# A nanobody against the helical face of a YciI family protein

A phenylalanine projects from a helix of the target, a bacterial YciI family protein, into a hydrophobic patch edged with charged side chains. The binder is a nanobody that covers this patch with its three CDR loops. All structures and binding outcomes here are computational predictions, and none has been measured in an experiment.

Target sequence: MKYVCLGYIEEKKWETMSASGRNDFIDTCFAYDDVLRKEGRFIGGEALQSSRNAVTLQWKNGKVSITEGPYAETKEQLGGILILEARDLNHAIQLMSKHPGVKAGPFEIRPAEDLTGMILDSERRRSERGNEPERSGT

Starting nanobody: QVQLQESGGGLVQPGGSLRLSCAASGSIDSDDVVGWYRQAPGKQREPVAISWDEDFTPYAEPVKGRFTISRDNAQNKVYLQMNSLKPEDTAVYYCWLFSFAPFLGSWGQGTQVTVSS

The predicted pose of the binder on its target:
């Protein structure tokens, strides 16, 4: 089963870290990611740029409103995601607990929703509307 | 910065054993990442064994079942027990430590292991 792990970081703290400290930390995280890959536990991951580069879209007053910056202005901002293959939540917690990234900021772990049934049902409904028989004599 | 010094390398016959030791100049916390890497002549440095915590210590495939990493935090030491040594284990072995307070990695200077008849 897939588990989405949302990693948060205090960007000011990260930005004040020495270059060698950041590189050593990154190298240690990637070494752990390589262990996860070898064990078939690493589905994917992305690191995010600063929240200063975010754009927030909201439906307001009958239109899409666009603002610069993250949706929530908090001390810790989303810094990256990791998608794990695990047997259950306890296993995902065990894998993520050993990841060096947990020492840099909190991770929120949730099971991914299995959308297979919803997707197939939706495709059927949309296809059936498009496949309605033509009216006789038109 | 923690300084690391490896010892216990040397010349050994195939099938023999060696125990490498790594002495740290400072404290090793139980949540520090410790490990051993090796570099054979003309090759890149590669991981051998990394202890992410007491319960998770993945080994490189060629050394599984033959090598065992351990640590003695009270003495600030990390060990690599190497059994059933093969000529392909010939390399310089490096101790590695990553601390989280502060975030900082350290490498030892290496110890030579040579397996030949």

Numbering runs sequentially along each chain, without an antibody scheme, which makes that phenylalanine target F25. At the start, CDR3 lies against it, CDR2 covers target A31, Y32 and V35, and binder D31 in CDR1 pairs with target K103. Each round makes substitutions in the parent sequence, the best design so far.

## The helix around target T28 and Y32

Round 1 makes W96F in CDR3, where the tryptophan rests on target T28. The variant is expected to be a weaker binder and is dropped. Its placement on the target is uncertain, so lost reach from the smaller ring is only a possible explanation.

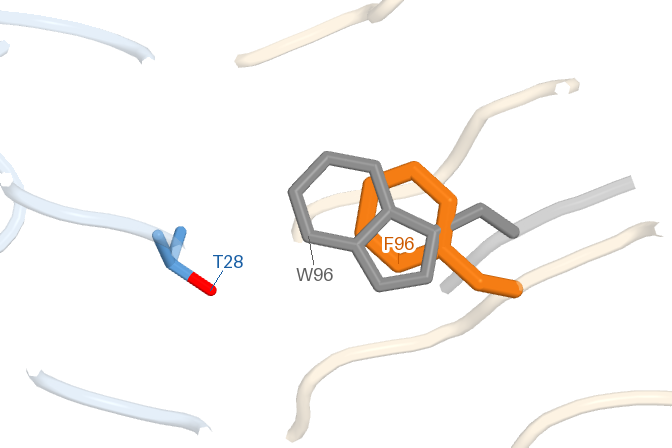
W96F beside target T28, with the old side chain gray, the new one orange and target residues blue. Here and below, any dashes link polar atoms that lie close in one sampled model; the description keeps to bonds found in a majority of the models.

Round 2 combines W52S, F56Y and G105S. Binder W52 touches target T28, A31, Y32, V35 and P100, binder F56 meets target Y32, V35 and K98, and the backbone of binder G105 hydrogen-bonds to target D24. A much weaker binder is expected, and the parent sequence stays. No reliable complex emerges. Serine could leave a hydrophobic hollow empty, though any of the substitutions may contribute.

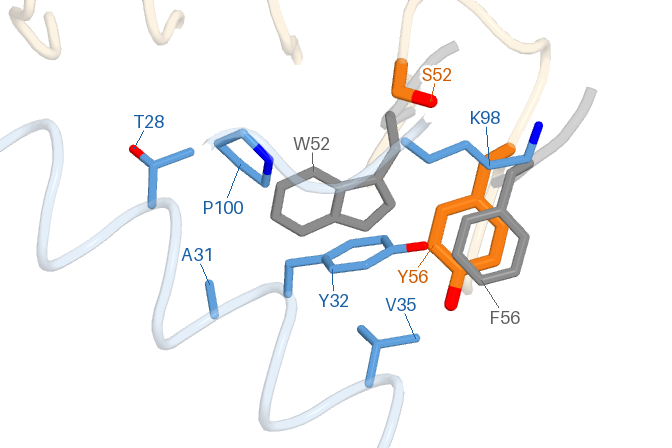
W52S and F56Y laid onto the parent pose, near target T28, A31, Y32, V35, K98 and P100.

Round 3 makes W52F alone, replacing the CDR2 tryptophan that lies between this helix and target P100. The design is expected to be a much stronger binder and becomes the parent sequence. The phenylalanine keeps target A31, Y32 and P100. Elsewhere, binder V33 gains target T28, binder W96 gains target D24, and binder F100 gains target F25. A compact ring probably fills the hollow while letting neighboring loops settle closer.

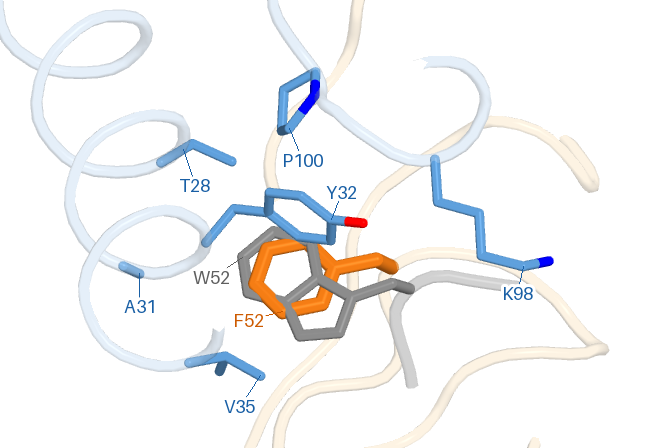
W52F among target T28, A31, Y32, V35, K98 and P100.

## The rings around target P100

Round 4 introduces F52H, F56Y and F100Y. Binder F52 contacts target A31, Y32 and P100, binder F56 contacts target Y32, V35 and K98, and binder F100 contacts target F25, P100 and K103. The combination is expected to be a far weaker binder and is discarded. Its contacts cannot be trusted, but making all three rings more polar plausibly suits this hydrophobic surface poorly.

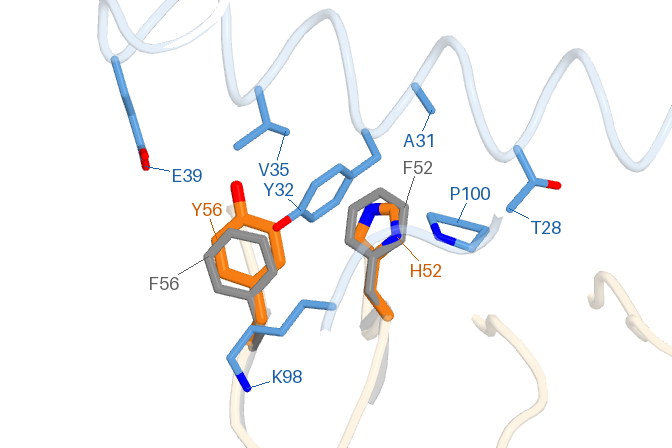
F52H and F56Y laid onto the parent pose, near target A31, Y32, V35, K98 and P100.

Round 5 pairs F52N with F100W, changing two binder rings that share target P100. This too is expected to be a much weaker binder, so neither substitution is kept. The model finds no dependable binding arrangement. Asparagine removes nonpolar surface and tryptophan may crowd the site, but their effects cannot be separated.

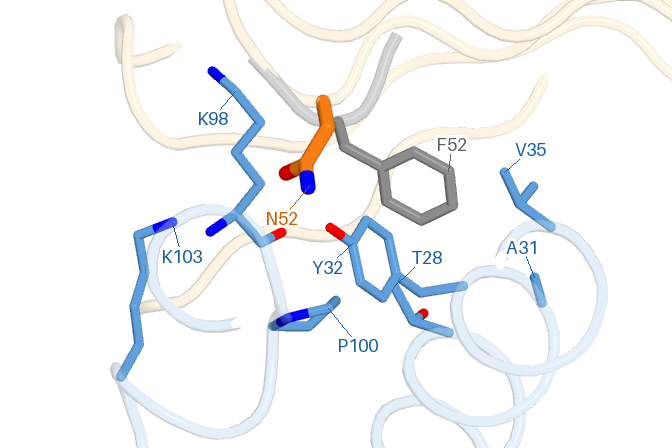
F52N laid onto the parent pose, near target A31, Y32, V35, P100 and K103.

Round 6 makes F56Q and F100I. The first ring lies on target Y32, V35 and K98, the second on target F25, P100 and K103. The expectation is a far weaker binder, and the parent sequence holds. With the pose unresolved, the loss of two flat aromatic faces is a tentative explanation.

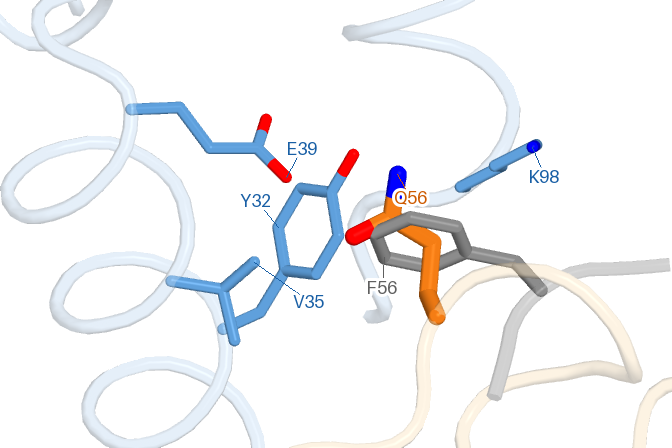
F56Q beside target Y32, V35, E39 and K98.

## The edges at target D24 and V35

Round 7 makes L104D, at a CDR3 leucine that only grazes target D24. The variant is expected to be a comparable binder and is not adopted. The aspartate puts a negative charge near that of target D24, perhaps tolerated because water screens charges at the interface edge.

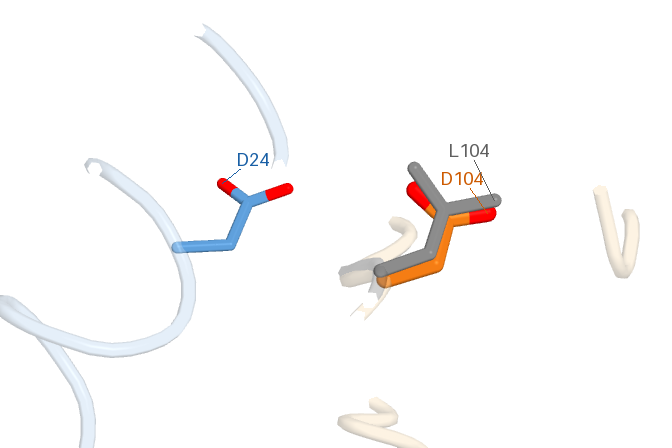
L104D beside target D24.

Round 8 replaces two prolines through P58A in CDR2 and P102L in CDR3. Binder P58 touches target V35, while binder P102 has no lasting target contact. The result is expected to be a stronger binder, and both substitutions carry forward. The alanine still meets target V35, and the leucine finds no steady partner.

Binder D31 and F52 gain hydrogen bonds to target K103 involving backbone atoms, and binder F52 takes over contact with target V35 from binder F56. Binder D53 loses its salt bridge to target K98, and binder F103 leaves target A104. Removing proline constraints may let the loops reseat, though neither substitution can be credited alone.

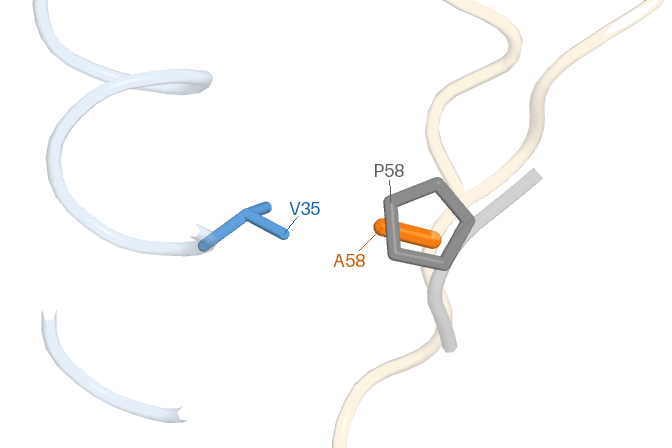
P58A beside target V35.

## CDR3 along target D24 and F25

Round 9 joins F100W with G105Y. The phenylalanine sits against target F25, P100 and K103, and the glycine backbone bonds to target D24. The pair is expected to give a much weaker binder and is set aside. No convincing pose is found. Both substitutions add bulk close to the target, so crowding is plausible.

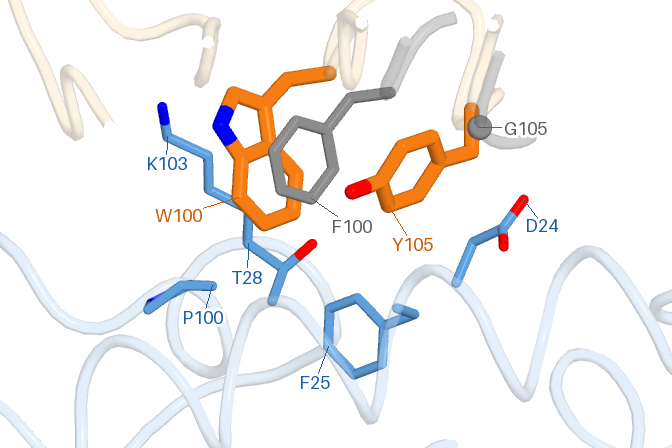
F100W and G105Y with target D24, F25, T28, P100 and K103.

Round 10 makes D53Y, F103W and G105A. Binder D53 now only brushes target K103, binder F103 covers target W14, M17, G21 and F25, and binder G105 bonds to target D24. A binder of similar strength is expected, leaving the parent sequence unchanged.

The tyrosine leans on target K98 and hydrogen-bonds to the backbone of target H99. The tryptophan trades target W14 for target K103 and A104, and the alanine keeps the backbone bond while adding contact with target D24. Target K103 gains a salt bridge to binder D31 but loses its hydrogen bonds from round 8, so gains and losses may cancel.

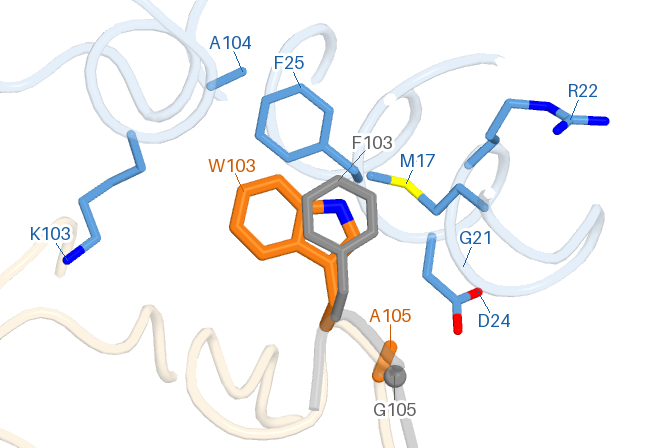
F103W and G105A with target M17, G21, D24, F25, K103 and A104.

## Aromatic contacts from target T28 to K98

Round 11 combines F52W and F98Y. Binder F52 touches target A31, Y32, V35 and P100 and bonds to target K103, while binder F98 lies over target D24, F25 and T28. The variant is expected to be a far weaker binder and is not retained. Both new rings keep their packing partners, and the tryptophan bonds to the backbone of target T28 in place of target K103. Binder D31 loses its hydrogen bond to target K103, binder A58 leaves target V35, and binder F103 leaves target W14. The larger rings may shift the whole nanobody.

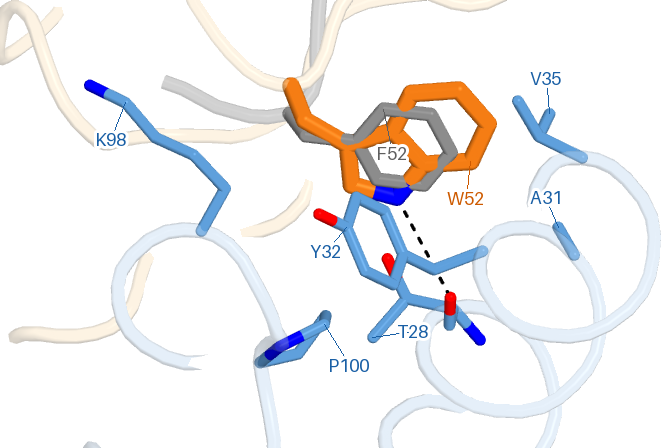
F52W among target T28, A31, Y32, V35, K98 and P100.

Round 12 isolates F56Y, at the ring against target Y32 and K98. It is expected to be about as strong a binder as the parent sequence, which stays. Tyrosine keeps both contacts, suggesting that the hydroxyl has room and was probably not the main problem in rounds 2 and 4.

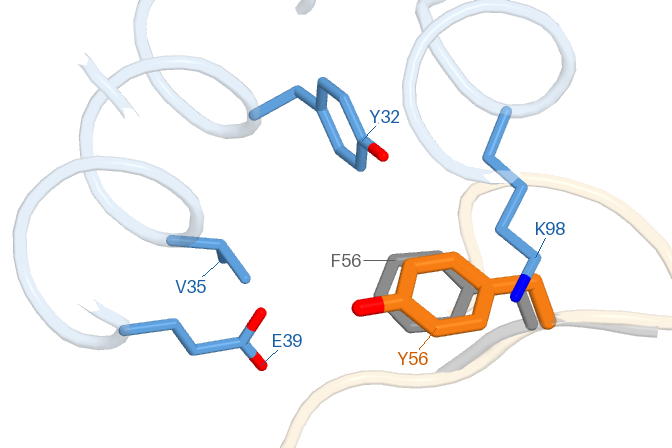
F56Y beside target Y32, V35, E39 and K98.

Round 13 makes F52W alone, in the hollow lined by target A31, Y32, V35 and P100. A weaker binder is expected, so phenylalanine remains. Tryptophan again exchanges the bond to target K103 for one to the backbone of target T28. Binder F56 regains target V35, while binder W96 loses target D24. As in round 3, the smaller ring seems to fit better. The steeper decline in round 11 suggests that F98Y adds its own cost, at least alongside this tryptophan.

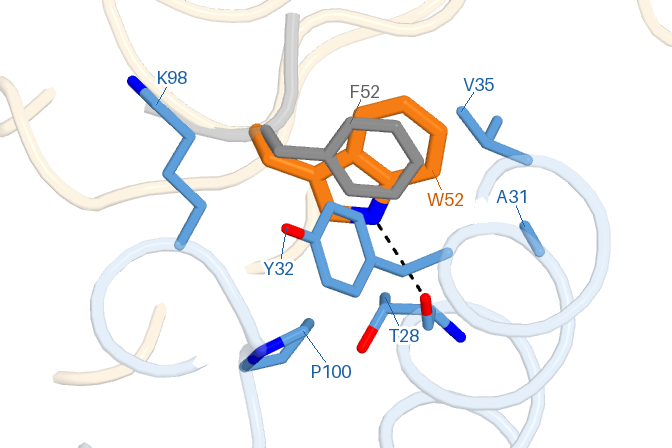
F52W with target T28, A31, Y32, V35, K98 and P100.

Round 14 makes W96H, where the tryptophan spans target D24 and T28. The design is expected to be an equivalent binder and is not carried forward. Histidine scarcely reaches target T28, and binder F98 loses that residue. The contacts do not explain why histidine is tolerated when phenylalanine, in an earlier parent sequence, is not.

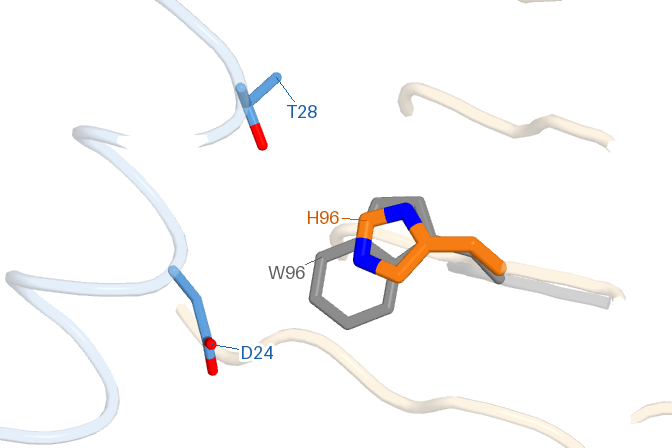
W96H beside target D24 and T28.

Round 15 brings together F56Y, T57S and L104D. Binder F56 rests on target Y32 and K98, binder T57 has no persistent target contact, and binder L104 skims target S18, S20, G21 and D24. The combination is expected to be a stronger binder, and all three are kept. Tyrosine preserves the ring contacts, serine has no steady partner, and aspartate only grazes target D24. Binder W96 shifts from target D24 to target D27. These small changes do not clearly explain the gain. F56Y and L104D are each neutral in earlier rounds, but T57S is never tested alone, so its effect cannot be distinguished from a joint one.

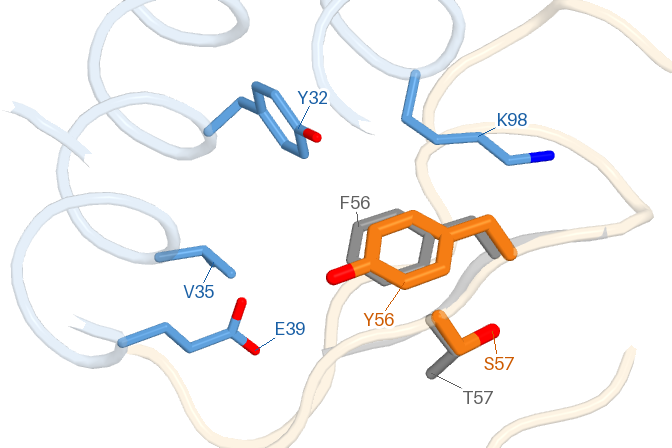
F56Y and T57S near target Y32, V35, E39 and K98.

## The whole interface

The best design comes from round 15 and carries W52F, F56Y, T57S, P58A, P102L and L104D. It is expected to be a much stronger binder than the start, and its interface is modeled with confidence.

Final nanobody: QVQLQESGGGLVQPGGSLRLSCAASGSIDSDDVVGWYRQAPGKQREPVAISFDEDYSAYAEPVKGRFTISRDNAQNKVYLQMNSLKPEDTAVYYCWLFSFALFDGSWGQGTQVTVSS

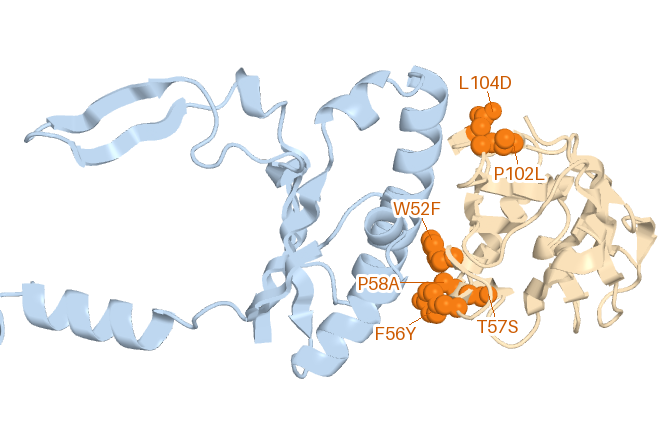
The final complex, with the target pale blue, the binder pale orange and side chains that differ from the start as orange spheres.

The predictions favor compact, nonpolar rings against this target. The clearest case is phenylalanine at binder position 52, seated on target A31, Y32, V35 and P100. Binder F98, F100 and F103 surround target F25, while binder D31 and G105 add hydrogen bonds to target K103 and D24, respectively. Binder position 56 accepts phenylalanine or tyrosine, and position 96 accepts tryptophan or histidine. Replacing the binder prolines at 58 and 102 is favored as a pair.

The predictions disfavor tryptophan at binder position 52 despite its new hydrogen bond, phenylalanine at 96, and probably tyrosine at 98. They also suggest avoiding polar residues at binder position 52, replacements for binder F100 and bulk at binder position 105, although those cautions rest on combined substitutions.